# Designing a minibinder for large ribosomal subunit protein uL22c

Target, uL22c: MLKKKKTEVYASGQHISISDDKARRIIDQIRGRSYEETLIILELMSYRACYPILKLVYSAASNARCILGSDKANLVISKAEVNKGTTRKKFQTRARGRSSAIKKATCHITIVVKDISLDEYEDMYPVK

Starting binder: PSPEELMKIVMAAFPELEKMRKAIVEARAGDPEKRREALEEFKEFRREVLRELRKEVREVLASQ

The two are predicted to dock like this:
């Protein structure tokens, strides 16, 4: 009887200063892709909003190496979620010393990576 | 190339690498030991290809 083994780790970021809609557009481009392909895509997109997501991808890969002993070449983005965060209010000084409120959208992002070399106990076929 | 052109090249290259992996699996379906060896060699090849692509990406972006 084969036992289930841990093949996934994650990294999450809270209160990230991007809207959930923008984050989802980026996340949809990387879901299901290998770690190395994901890095290339995020760098080419050149959106400022990609940087927090790129940092989370780095963190998830680091966690996989630390916890699972994984090689980066074997990692895929198995799941990626964006949840709406709180809307922050920020006050800026206007003319004559007055302040005004500006609303800043935030979101919570979770990146899950999977080591495809650990997919099955006896797996001889790598998964994407 | 422009970043947009490079994105098209990159997005075309990813399926080609997967196609190569599948060909290795098919060619060695009856020999799991040789299939494993070939796939490990392919992982190193793929890693090098992607590393070089990433370097080219950074060079193109730096020239913008």
């Amino acid at each position: 009887m084969l036992k289930k083994k841990k093949t996934e780790v994650y990294a999450s970021g809270q209160h990230i200063s991007i809207s959930d809609d923008k984050a989802r557009r980026i996340i949809d481009q990387i879901r299901g892709r290998s770690y190395e392909e994901t890095l290339i895509i995020l760098e080419l997109m050149s959106y400022r909003a990609c940087y927090p997501i790129l940092k989370l991808v780095y963190s998830a890969a680091s966690n996989a190496r630390c916890i699972l002993g994984s090689d980066k070449a074997n990692l895929v983005i198995s799941k990626a979620e964006v949840n709406k965060g709180t809307t922050r209010k920020k006050f800026q000084t206007r003319a004559r010393g007055r302040s005004s409120a500006i609303k800043k959208a935030t979101c919570h992002i979770t990146i899950v990576v999977k080591d495809i070399s650990l997919d099955e106990y006896e797996d001889m076929y790598p998964v994407k | 190339p422009s970043p947009e052109e490079l994105m098209k090249i990159v997005m075309a290259a990813f399926p080609e690498l997967e196609k190569m992996r599948k060909a290795i699996v098919e060619a060695r379906a009856g020999d799991p030991e040789k299939r494993r060896e070939a796939l490990e060699e392919f992982k190193e090849f793929r890693r090098e290809v992607l590393r070089e692509l990433r370097k080219e990406v950074r060079e193109v972006l730096a020239s913008q």

All structures and binding outcomes here are computed from models of the two proteins together, not measured.

## V to T at position 10, R to Q at position 35

In the binder's first helix, V10 rests against target I40 and L44; in its second, R35 grazes target M124 and Y125. The design ranks lower than the start, which remains the baseline. T10 keeps both contacts, while Q35 has no lasting partner. A hydroxyl may suit this hydrophobic patch poorly.

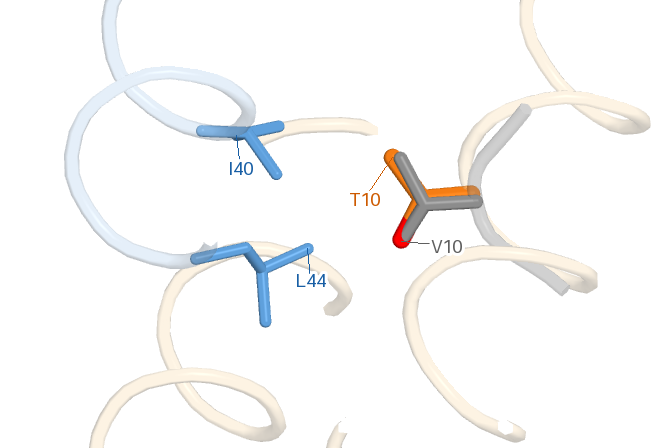
V to T at position 10 beside target I40 and L44, with the old side chain gray, the new one orange and target residues blue. Each close-up shows one of several predicted models, with close polar atoms joined by dashes; a bond that most other predictions lack is treated as absent in the text.

## R to I at position 46, R to Y at position 47, R to K at position 54

These second-helix arginines all form salt bridges: R46 with target E36 and E37, R47 with target D71, and R54 with target E43. Predicted affinity decreases sharply. No reliable complex emerges, perhaps because two positive charges facing an acidic surface are gone.

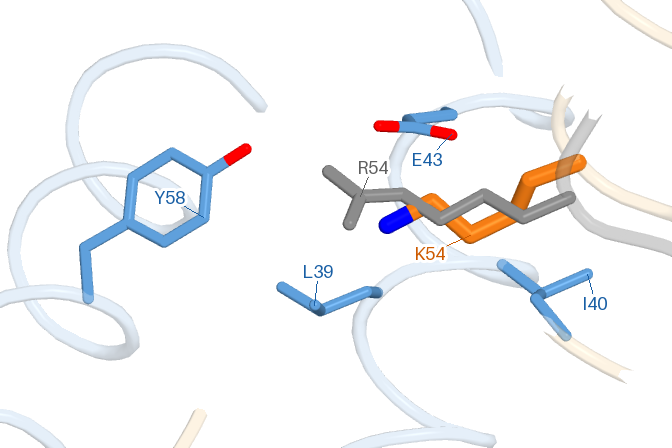
R to K at position 54, overlaid on the baseline pose near target L39, I40 and E43.

## K to H at position 43, R to H at position 54

Binder K43 hydrogen-bonds to target N74, and R54 lies against target L39 and I40 besides making its salt bridge. The pair is predicted to be advantageous and enters the baseline. H43 keeps the hydrogen bond. H54 retains the hydrophobic contacts and hydrogen-bonds to target E36 and E43, although binder R46 loses its bridge to target E36. The compact, polar ring may fit well between the two glutamates, but either replacement could supply the gain.

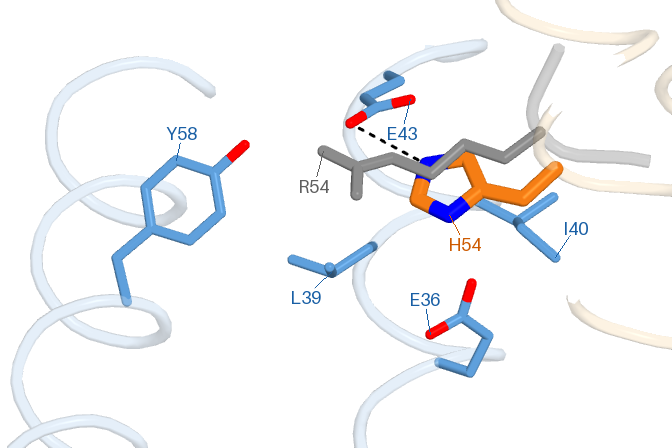
R to H at position 54, among target E36, L39, I40 and E43.

## V to Q at position 10, M to L at position 11, F to Y at position 14

Binder V10, M11 and F14 together cover target E37, I40, I41 and L44. This design ranks far lower than the baseline, and its placement is uncertain. Burying an amide and a hydroxyl against mostly nonpolar side chains is probably costly.

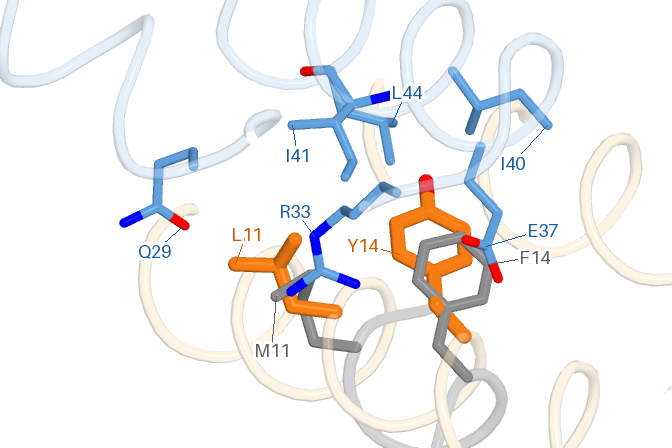
F to Y at position 14 and M to L at position 11, near target E37, I40 and I41.

## F to Y at position 14, H to I at position 54, L to Q at position 61

Binder F14 touches target E37, I40 and I41, H54 bonds to two target glutamates, and L61 meets target E43 and L44. The replacements are predicted to be severely damaging. The model settles on no convincing arrangement; likely liabilities include isoleucine's inability to form side-chain hydrogen bonds and the added polarity at the other sites.

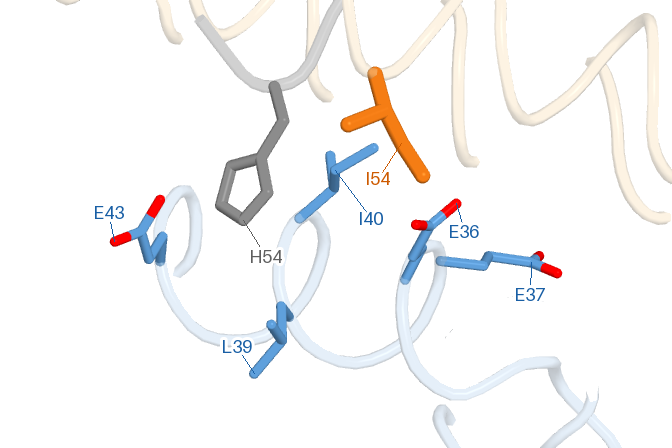
H to I at position 54, near target E36, I40 and E43.

## L to M at position 6, F to R at position 14, L to V at position 50

Binder L6 contacts target L44, F14 covers target I40 and I41, and L50 lies along target E36 and E37. Predicted affinity decreases greatly, with no dependable pose. Arginine may bring a charge too near the hydrophobic patch, and valine may leave a gap.

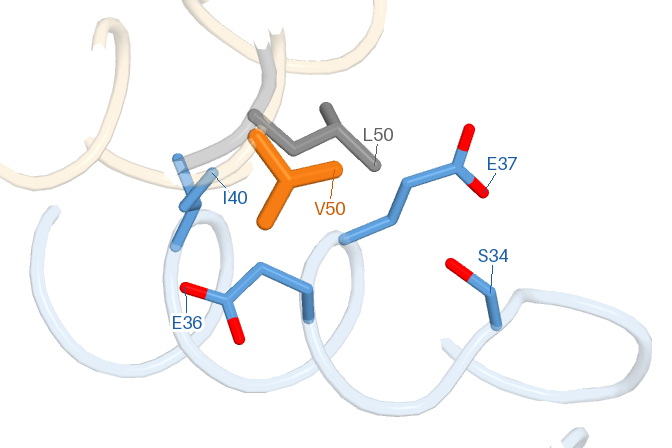
L to V at position 50, overlaid on the baseline pose near target E36 and E37.

## F to M at position 14, R to D at position 46, L to F at position 61

Binder F14 and L61 flank the hydrophobic patch, while R46 hydrogen-bonds to target S34 and pairs with target E37. The design ranks much lower. M14 preserves the ring's contacts and F61 still reaches target L44, but D46 has no stable partner. Charge reversal beside a glutamate is a plausible cause.

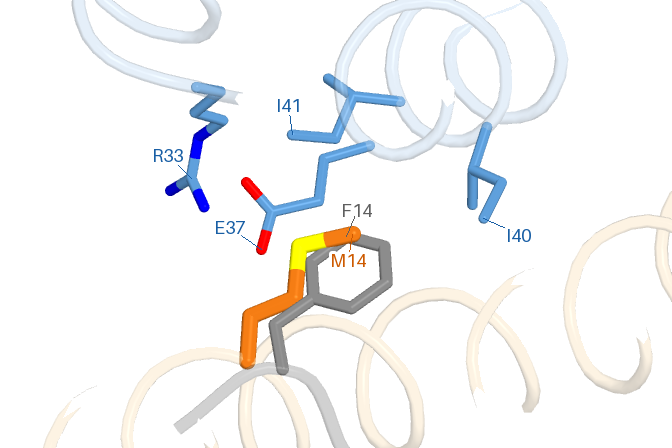
F to M at position 14, beside target E37, I40 and I41.

## V to A at position 10, F to L at position 14

Binder V10 and F14 both touch target I40, among other residues. Shrinking them is predicted to be damaging. A10 only brushes the target, L14 no longer reaches target I40, and binder M11 loses target I41. The patch seems to need bulk as well as hydrophobicity.

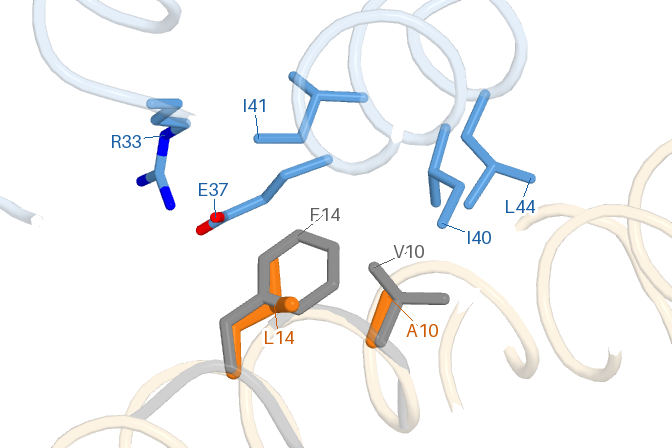
F to L at position 14 and V to A at position 10, facing target I40, I41 and L44.

## E to D at position 18, R to H at position 47, V to A at position 57

Binder E18 has no regular partner, R47 pairs with target D71 and touches target A73, and V57 meets target L44. Predicted affinity increases, and all three replacements join the baseline.

H47 trades the salt bridge for a hydrogen bond to target E36, which binder H54 releases. A57 still touches target L44, and D18 skims target Y125 and V127. Elsewhere, binder R21 gains a hydrogen bond to the backbone of target E122, and binder R35 a salt bridge to its side chain. A broader hold on the target's C-terminal region may explain the improvement.

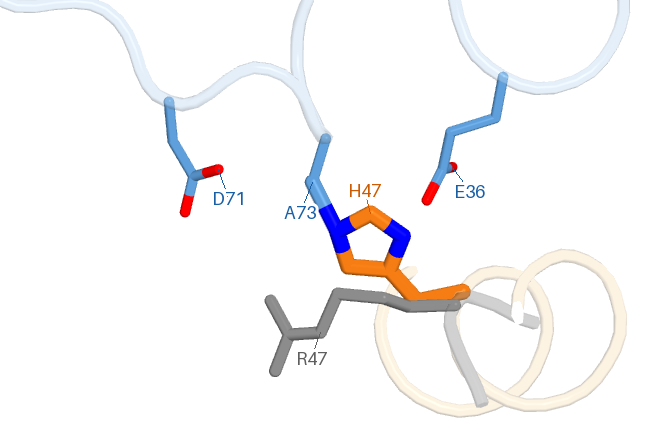
R to H at position 47, with target E36, D71 and A73.

## M to Q at position 11, V to R at position 25

On the binder's first helix, M11 touches target I41 and V25 touches target E122. The design ranks far below the new baseline and cannot be placed reliably. Both sites may prefer nonpolar packing, even with a glutamate nearby.

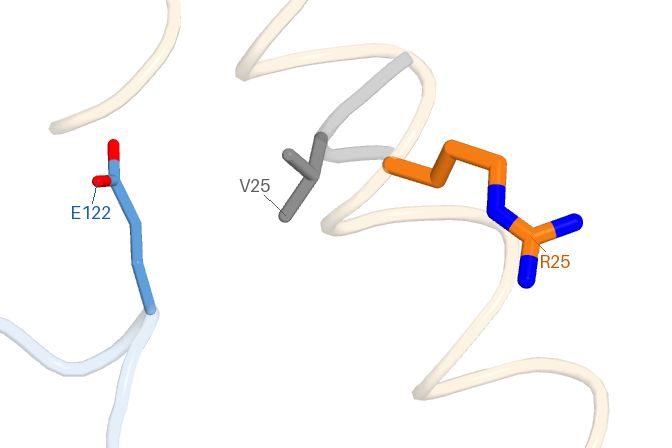
V to R at position 25, overlaid on the baseline pose beside target E122.

## V to R at position 25, P to R at position 32, A to R at position 38

Of these binder residues, only V25 makes a consistent contact, with target E122. The arginines are predicted to be strongly damaging. None engages the target steadily, and binder L39 loses target E122. Added positive charge apparently cannot substitute for close fit.

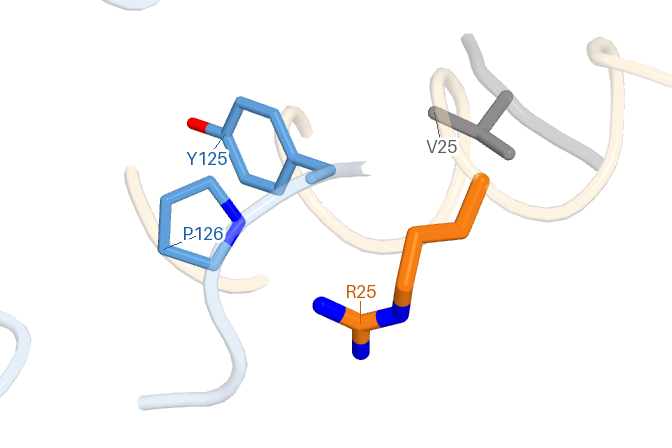
V to R at position 25 near target Y125 and P126, with the baseline binder overlaid on the new pose.

## R to Y at position 21, H to M at position 43, L to V at position 61

Binder R21 bonds to the backbone of target E122, H43 now leans on target Y121, and L61 meets target E43 and L44. Predicted affinity decreases. Y21 rests on target Y125 instead, while M43 and V61 make only glancing contacts. The lost hydrogen bond and looser packing may both contribute.

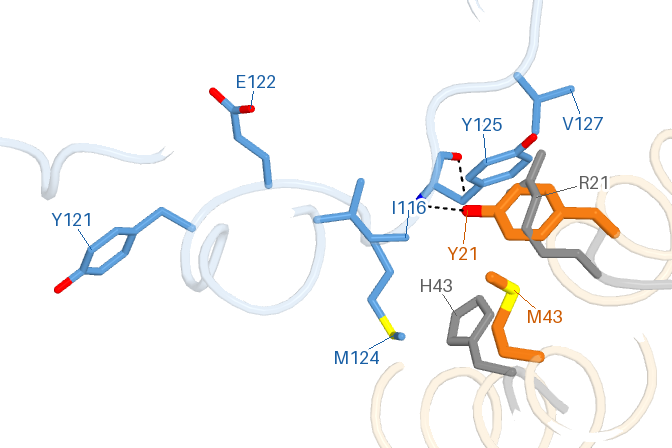
R to Y at position 21 and H to M at position 43, near target Y121, E122 and Y125.

## K to R at position 22, H to R at position 43, R to A at position 46

Binder K22 touches target V127, H43 touches target Y121, and R46 engages target S34, E37 and Y125. The result ranks much lower. R43 shifts to target I116, R22 and A46 lack steady contacts, and binder R21 loses its hydrogen bond. Alanine is probably too short to link the two target regions that R46 spans.

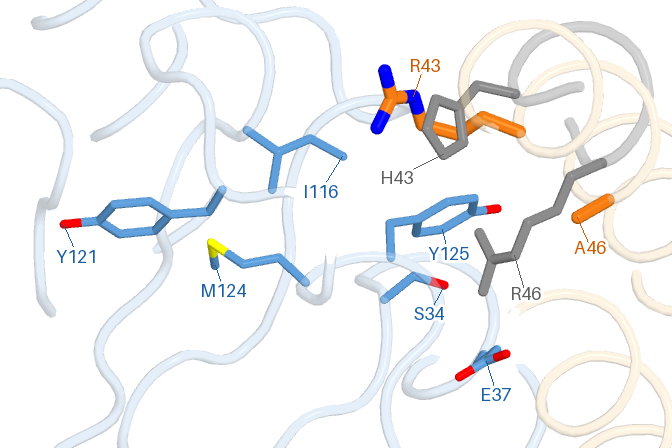
H to R at position 43 and R to A at position 46, with target S34, E37, I116 and Y121.

## F to L at position 14, R to L at position 21, A to L at position 57

Binder F14 rests on target E37 and I41, R21 bonds to the backbone of target E122, and A57 meets target L44. The three leucines are predicted to be very damaging, leaving the binder's position unresolved. Leucine may underfill position 14, and it cannot supply arginine's hydrogen bond.

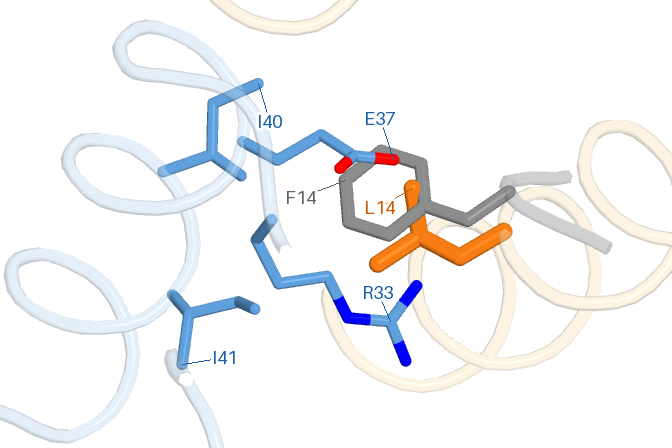
F to L at position 14, near target E37, I40 and I41.

## K to E at position 8, H to R at position 43, R to S at position 46

Binder K8 has no lasting contact, whereas H43 meets target Y121 and R46 bonds to target S34 and E37. Predicted affinity decreases steeply. E8 and S46 have no regular partners, R43 grazes target N74 and S117, and binder R21 again lets go. Serine, though polar, likely lacks the necessary reach and charge.

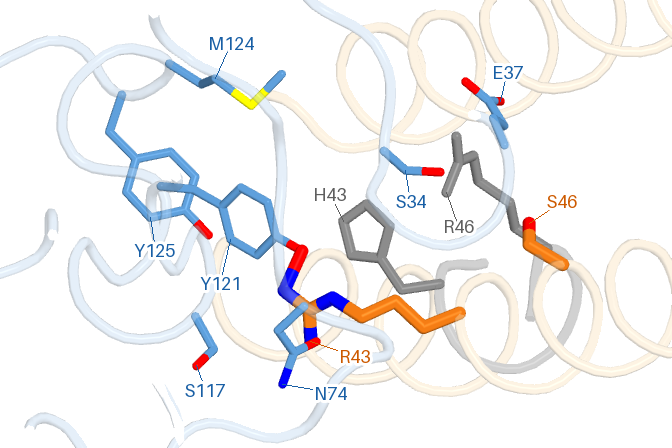
H to R at position 43 and R to S at position 46, with target S34, E37, N74, S117 and Y121.

## D to Y at position 18, L to E at position 39, L to F at position 50

Binder D18 skims target Y125 and V127, binder L39 touches target E122, and L50 lies along target E36 and E37. The design ranks far lower and yields no trustworthy complex. The new glutamate may repel target E122, and the larger rings may crowd the interface.

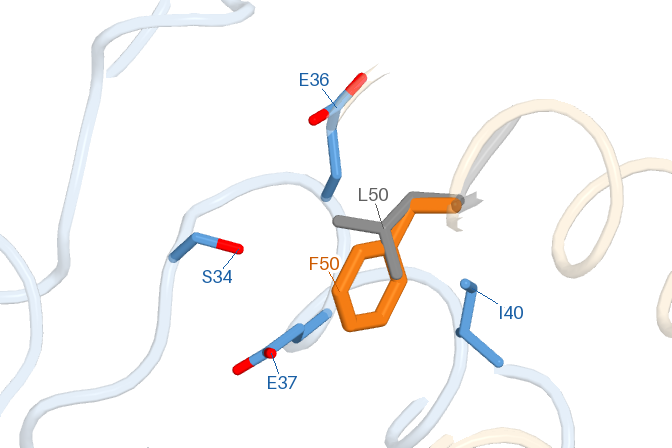
L to F at position 50, overlaid on the baseline pose near target E36 and E37.

## L to F at position 6, H to A at position 47, A to L at position 57

Binder L6 and A57 both meet target L44, while H47 hydrogen-bonds to target E36. Predicted affinity decreases greatly. L57 reaches target I40 as well as L44, but F6 and A47 only brush the target, and binder M7 and M11 lose target I41. Extra bulk may displace the first helix, while alanine forfeits histidine's hydrogen bond.

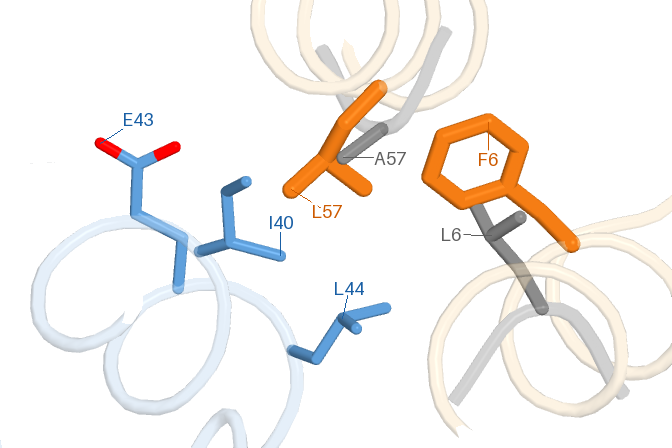
A to L at position 57 and L to F at position 6, around target I40, E43 and L44.

## L to M at position 6, R to A at position 46

Binder L6 touches target L44, and R46 engages target S34, E37 and Y125. The pair is predicted to be severely damaging, with no well-defined complex. Losing the arginine is the likelier cause, though methionine's effect cannot be separated from it.

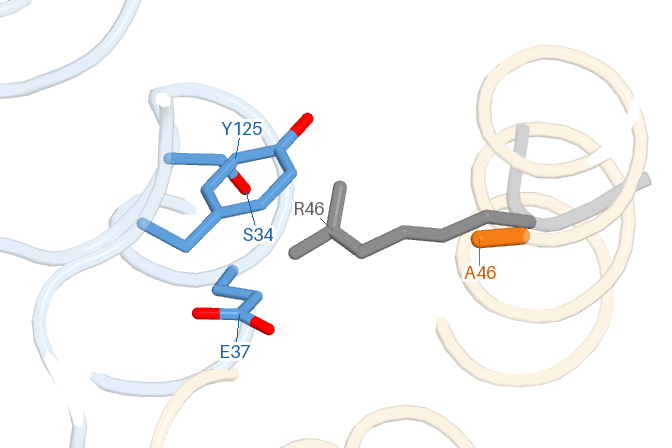
R to A at position 46, overlaid on the baseline pose near target S34, E37 and Y125.

## The final design

The best design ranks far higher than the start. It carries E to D at position 18, K to H at position 43, R to H at positions 47 and 54, and V to A at position 57.

Final binder: PSPEELMKIVMAAFPELDKMRKAIVEARAGDPEKRREALEEFHEFRHEVLRELHKEAREVLASQ

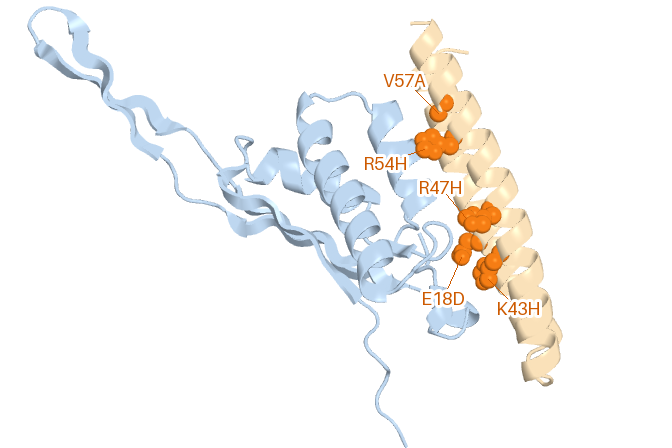
The final complex, with the target pale blue, the binder pale orange and side chains that differ from the start as orange spheres.

## What this target wants from a binder

Every design combines replacements, so individual preferences are inferences. The predictions favor nonpolar binder side chains over target I40, I41 and L44: L6, M7, V10, M11, A57, L61 and a bulky F14. Facing target E37, E36 and E43, they favor a long, positive R46, hydrogen-bonding histidines at positions 47 and 54, and a salt bridge from R58. Binder R21, V25, R35, L39 and H43 extend the interface to target Y121 and E122.

The predictions argue against removing binder R46, shrinking or adding polarity at positions 10 and 14, and placing charges at positions 25 and 39.